The starting design was an 89-residue minibinder that lay with its first helix against the target, a DUF721 domain-containing protein from a Saprospiraceae bacterium.

Target sequence: MRDHESKLKDLLKNFSEQGHLKGKLLNKRIEIIWKERYQSIAVYTTKVQFKDGQLAVWVSSAPLRYELNLKKVQIILQLNEALKENLIVRLDIR

Starting design: SDDEELEDPRLVIAVFLVEAADSPEEALRALREVFRLARQGVAGAERAFEIALRFFERRGLRRELRRILRIGSRFPSFRRVLRRWRRRQ

Predicted structure:
Amino acid sequence: MRDHESKLKDLLKNFSEQGHLKGKLLNKRIEIIWKERYQSIAVYTTKVQFKDGQLAVWVSSAPLRYELNLKKVQIILQLNEALKENLIVRLDIR
Amino acid sequence: SDDEELEDPRLVIAVFLVEAADSPEEALRALREVFRLARQGVAGAERAFEIALRFFERRGLRRELRRILRIGSRFPSFRRVLRRWRRRQ
């Protein structure tokens, strides 16, 4: 009984931690894919944040922000292709 | 970090447009800007050319890669990149 309850407690804790970690890992995975896919602009990318289908990317170069805004739809398609999932619905360049 | 950064914004934008192109033709068109800046002596054009070569290779664009290698061989400033590239063959 004690051993059975301890295993269940560990399992529930792992699921909870896995949920928190999954969100953080997904955000990091998208940042990695962004920087690998667009290597020329990786050093100008200061922050990447993903939540509920919305990807926000902070870029430290105004001319680069302008070009990224012209290509939002293509970038979403290219990133989702790299992810092999249609996770990104909107892209916000900040 | 600093060693891989392109300092000239025209080169950054040109290479980004190569990377974000929706067709090989669009990518080649964007690459023409790198060649133009190289002819003007803009610092970093060799690094930009190397980034573009790696992009074409990763995307499996072999015909285009051979073409841009041939064009690039006419640029003395690309000599080091081309030597490194040939050693990989």

All structures and effects on binding described here came from computational prediction, not from laboratory measurement. Target residues are labelled as such, and all others belong to the binder.

On helix 1, F16 sat among target Y38, I41, L64, E67 and L68, while E19 hydrogen-bonded to the target's R37–S40 stretch. V12 rested on target Y44, I13 on target P63 and E67, and V15 on target S40. Before the helix, E5 touched target V43 and L6 made a backbone hydrogen bond to target Y44. At its far end, the backbones of A20 and A21 bonded to target Q78, and D22 met target Q74. On helix 3, R59 lay near the like-charged target R37. This design was the first baseline.

The D22Q/R58S mutant was predicted to bind more loosely than the baseline. Loop residue D22 had leaned on target Q74, and R58 in helix 3 had grazed target E36 and Q39. Neither replacement kept a steady contact, and the binder adopted a different pose. These peripheral residues may have helped to orient it.

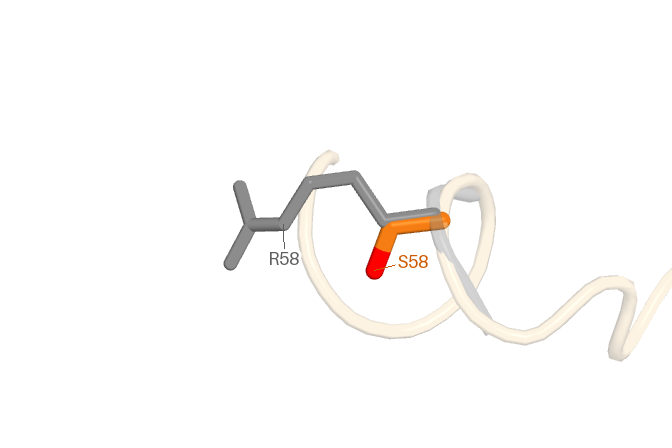
R58S, with the old binder laid onto the new pose and no target residue near enough to draw; close-ups show old side chains in gray, new ones in orange and target residues in blue. The close-ups each come from a single predicted structure, whose polar contacts are dashed; the discussion ignores those that don't recur across predictions.

For V12F/A21L, predicted affinity fell sharply. No reliable pose emerged to compare with the packing of V12 on target Y44 or the bond from A21 to target Q78. Both mutations added bulk at the interface, so crowding was a plausible cause.

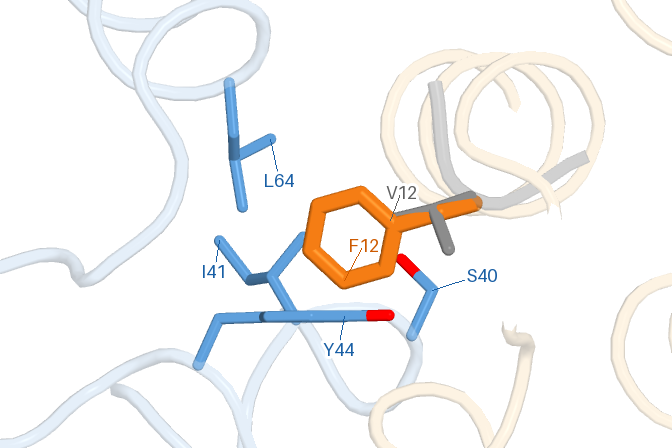
V12F laid onto the earlier pose, with target S40, I41, Y44 and L64.

Modelled binding improved with A30S/V81A. These positions, in helices 2 and 5, made no steady target contact before or after, and D22 lost its packing on target Q74, so the contacts did not explain the gain. Both mutations were carried forward in the new baseline.

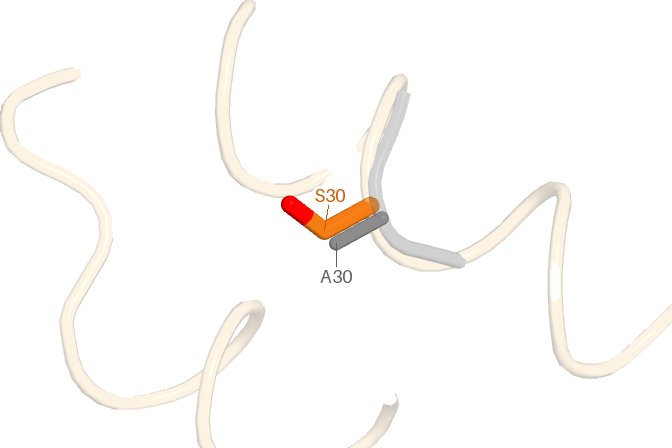
A30S, with no target residue near enough to draw.

I13V/R58Y was expected to be a much weaker binder than this baseline. V13, although shorter, still packed on target P63 and E67. R58 had by now been packing on and hydrogen-bonding to target Q39, whereas Y58 made no steady contact, perhaps lacking arginine's flexible reach. D22 returned to target Q74, but A21 lost its bond to target Q78.

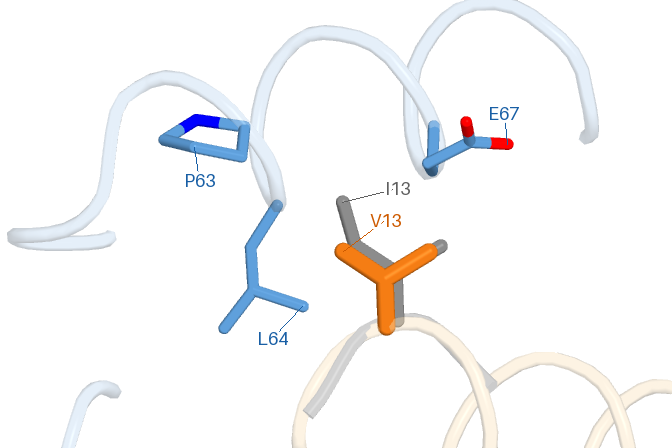
I13V beside target P63, L64 and E67.

Computed affinity dropped steeply for F16Y/R58N. The mutant could not be placed with confidence. Tyrosine added a hydroxyl to the ring that had packed among target Y38, I41, E67 and L68, and such a group is costly to bury without a partner. Asparagine may also have been too short to reach target Q39 as R58 had.

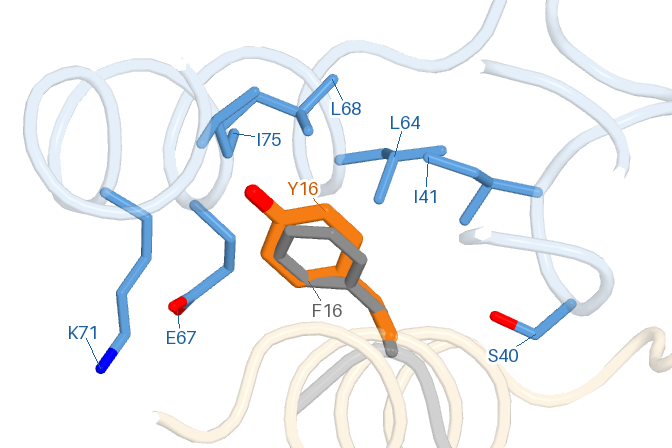
F16Y laid onto the earlier pose, with target S40, I41, L64, E67, L68, K71 and I75.

E19Y/A20I severely impaired predicted binding. Y19 packed on target R37 and made a backbone bond to target Q78, but the glutamate's hydrogen bonds to target R37, Q39 and S40 were gone. I20 kept its backbone bond and added packing on target Y38, Q74, I75 and Q78. Elsewhere, V12 gained a backbone bond to target S40, while A21 released target Q78 and R58 released target Q39. The extra packing apparently could not replace the polar network.

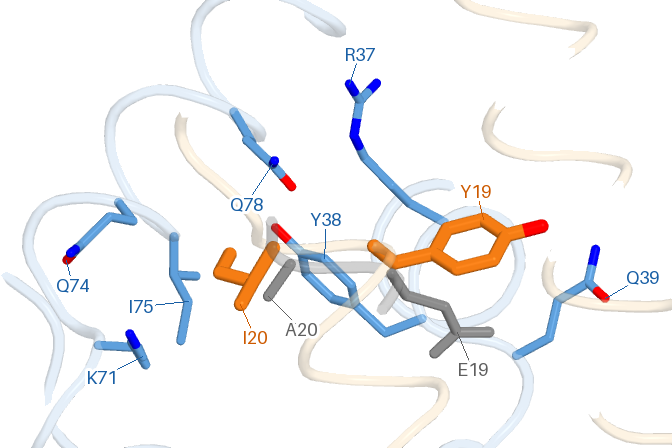
E19Y and A20I with target R37, Y38, Q39, K71, Q74, I75 and Q78.

The L6A/F16E/E19Q mutant was predicted to bind far more loosely. It had no dependable pose. F16E put a charge where an aromatic ring had filled a largely hydrophobic pocket, a likely penalty. E19Q also neutralized the carboxylate facing target Q39 and S40, and L6A trimmed the loop residue bonded to target Y44, so no single cause could be assigned.

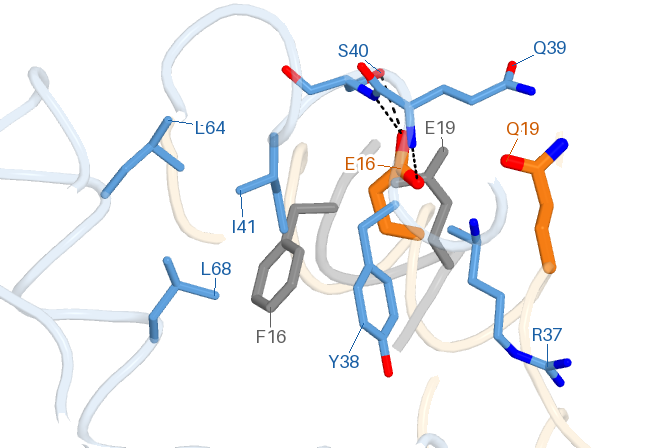
F16E and E19Q with target R37, Y38, Q39, S40, I41, L64 and L68.

With L6I/A21L, modelled affinity fell. I6 retained the backbone bond to target Y44, but L21 lost the bond to target Q78 and only brushed target K71 and Q74. I51 came to rest on target S40, E19 stopped packing there, and R58 stopped packing on target Q39. A larger residue at position 21 may have unsettled the loop after helix 1.

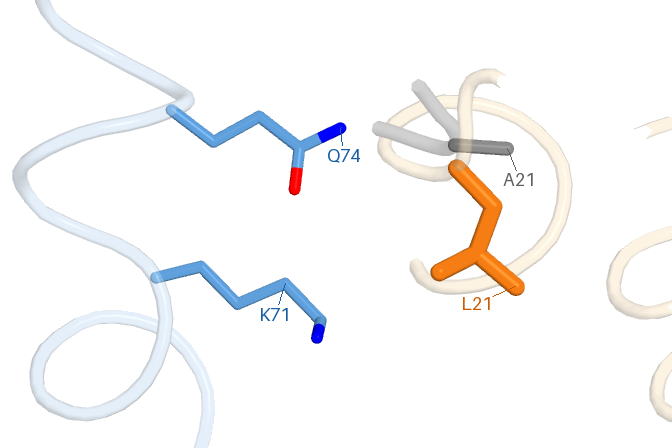
A21L near target K71 and Q74.

Computed binding improved under E7K/I51L. Loop position 7 only skimmed target Y44 with either charge. In helix 3, L51 packed on target S40, where the baseline's I51 had made no steady contact. Leucine's branching farther from the backbone may have suited that spot, although its effect was not isolated. Both mutations joined the baseline.

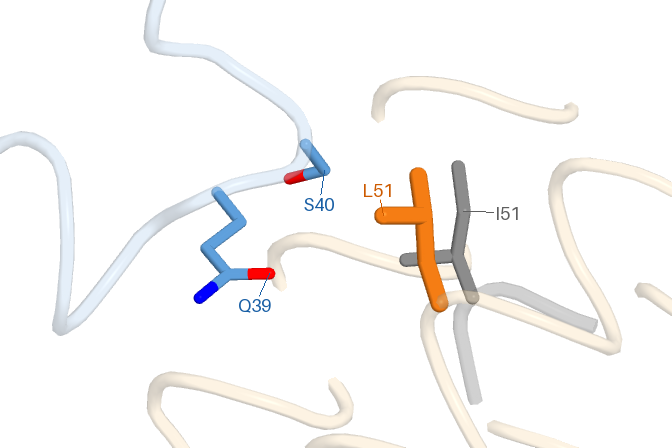
I51L beside target Q39 and S40.

E5R/Q89R was expected to bind about as well as the baseline. R5 kept the packing on target V43 and extended it to target Y44, while the C-terminal residue remained without steady contact. The added packing brought no evident benefit, and the baseline was retained.

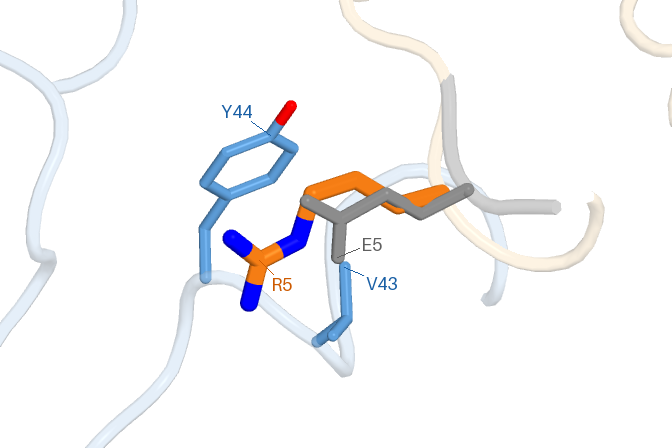
E5R beside target V43 and Y44.

For A20V/A21V, predicted affinity declined greatly. V20 kept the backbone bond to target Q78 and added packing on target Y38 and K71, but V21 lost its own bond to that glutamine. D22 gained a hydrogen bond to target Q78, while R58 lost its bond to target Q39. Bulky, β-branched side chains may have fitted poorly where helix 1 turned into the loop.

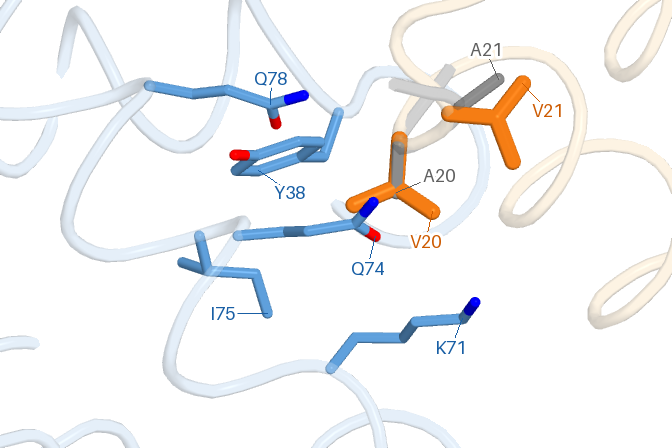
A20V and A21V with target Y38, K71, Q74, I75 and Q78.

Modelled binding was strengthened by E5R/F35Y/R59Q. R5 packed on target V43 as glutamate had, and position 35 in helix 2 had no steady contact with either ring. Q59 lightly touched target R37, removing the close pairing of positive charges. F55 now packed on that arginine, and L17 on target K71. Relief of repulsion was the likeliest explanation, since E5R had made little difference alongside Q89R, but F35Y could have contributed. All three mutations were carried forward.

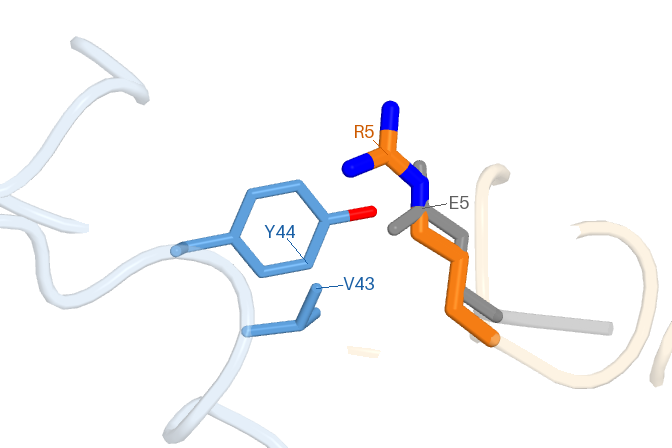
E5R with target V43 and Y44.

The I13A/L17H mutant was predicted to be much looser than the new baseline. No convincing pose was found. Alanine removed most of the side chain that had covered target P63 and E67, and histidine put a polar ring where leucine had lain on target K71. Together they probably eroded the nonpolar surface flanking F16.

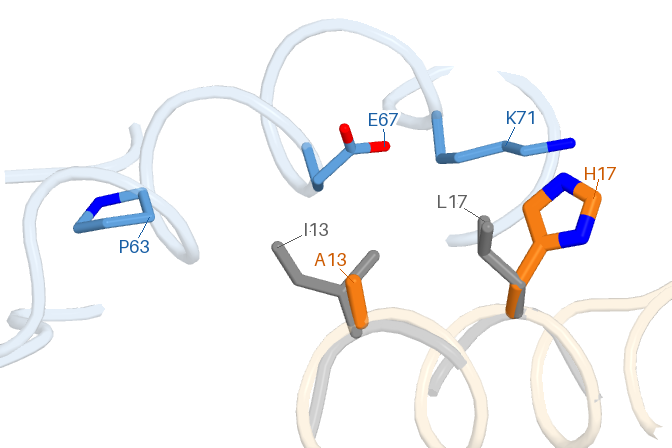
I13A and L17H laid onto the earlier pose, with target P63, E67 and K71.

For R5D/K7E, computed affinity stayed level. D5 made only a glancing contact with target V43, on which R5 had packed, and E7 lost the lysine's faint contact with target Y44. Reversing both charges thus mattered little, suggesting that these side chains carried little of the interface. The baseline was unchanged.

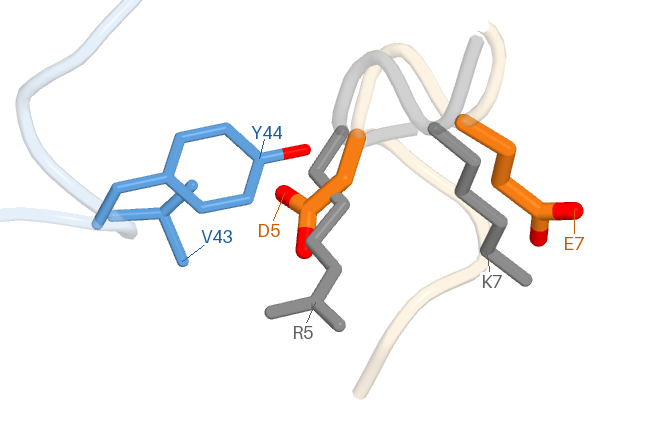
R5D and K7E near target V43 and Y44.

Predicted binding was impaired under L17Y/A20V/A21I. Y17 kept the packing on target K71 and added packing and a hydrogen bond with target E67. V20 retained its backbone bond and packed on target K71 and Q74, and D22 formed a salt bridge with target K71. However, I21 lost the bond to target Q78, and I13 left target P63. The added bulk may have bought new contacts at the expense of the helix's original seating.

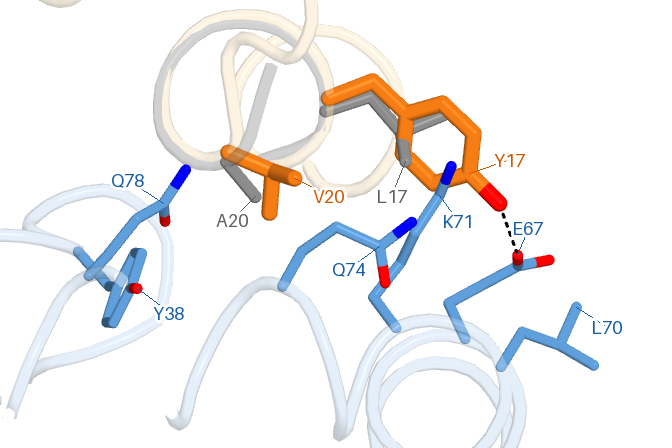
A20V and L17Y with target Y38, E67, L70, K71, Q74 and Q78.

E19P/R58K was expected to bind far more weakly. The model gave no trustworthy pose. Proline removed the carboxylate that bonded to target Q39 and S40 and, lacking an amide hydrogen, may have distorted helix 1. Lysine kept the charge at position 58 but lacked the guanidinium group of R58, which had bonded to target Q39 and the backbone of target E36.

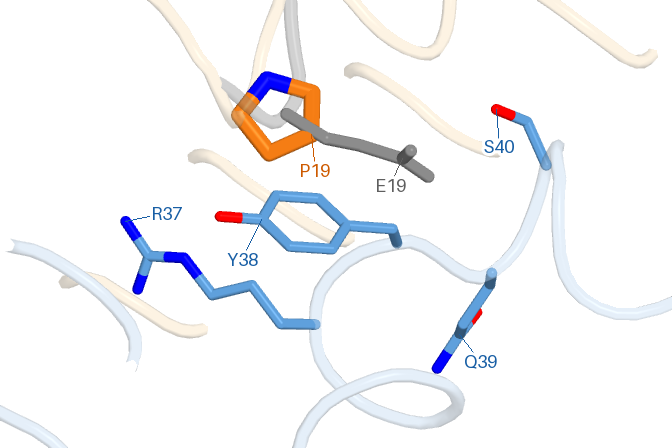
E19P with target R37, Y38, Q39 and S40.

With I13H/E19M, modelled affinity fell by a wide margin. H13 packed on and hydrogen-bonded to target E67 but left target P63. M19 kept the backbone bond to target R37 and packed on target Y38 and Q39, yet its nonpolar side chain could not reproduce the hydrogen bonds to target Q39 and S40, a probable cause of the decline. V12 gained a backbone bond to target S40, and R58 lost its packing on target Q39.

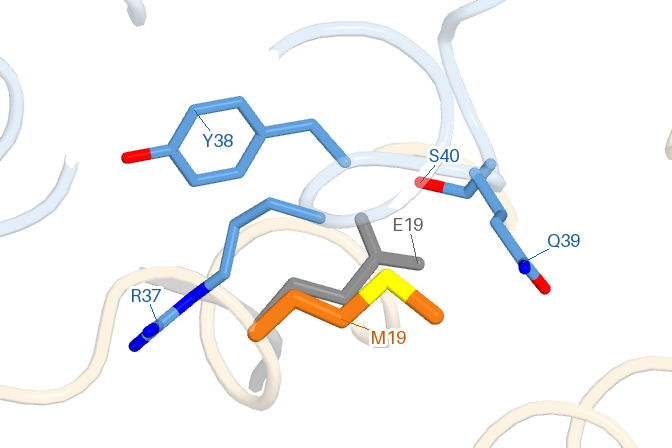
E19M with target R37, Y38, Q39 and S40.

The best design overall combined E5R, E7K, A30S, F35Y, I51L, R59Q and V81A. It was predicted to bind far better than the starting design, with a confidently modelled interface.

Final design: SDDERLKDPRLVIAVFLVEAADSPEEALRSLREVYRLARQGVAGAERAFELALRFFERQGLRRELRRILRIGSRFPSFRRALRRWRRRQ

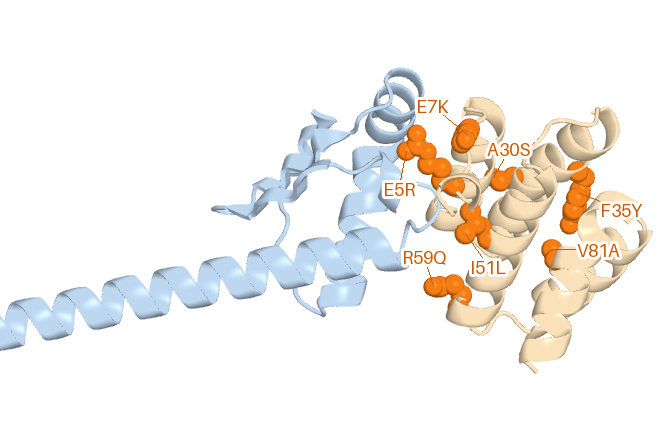
The final complex, with the target in pale blue, the binder in pale orange and side chains that differ from the start as orange spheres.

The predictions favored keeping helix 1 intact and adjusting its surroundings, although mutations were always made in groups and single-position preferences remain inferences. At the center, they favored phenylalanine at position 16, which in the final design packed on target Y38, I41, E67, L68, K71 and I75. It was flanked by aliphatic residues: V12 on target Y44 and L64, I13 on target P63 and E67, V15 on target S40, and L17 on target K71. The polar edge called for glutamate at position 19, bonding to the target's Q39–S40 loop, and arginine at position 58, reaching target E36 and Q39. Alanines at positions 20 and 21 suited the backbone bonds to target Q78. Leucine at position 51 and a neutral residue at position 59, beside F55 and target R37, accompanied predicted gains, while positions 5 and 7 tolerated either charge.

The predictions disfavored polar groups at position 16, replacement of E19 or R58, smaller or polar residues at position 13, and added bulk at positions 20 and 21, even where it created new contacts. They also suggested avoiding a positive charge at position 59, next to target R37.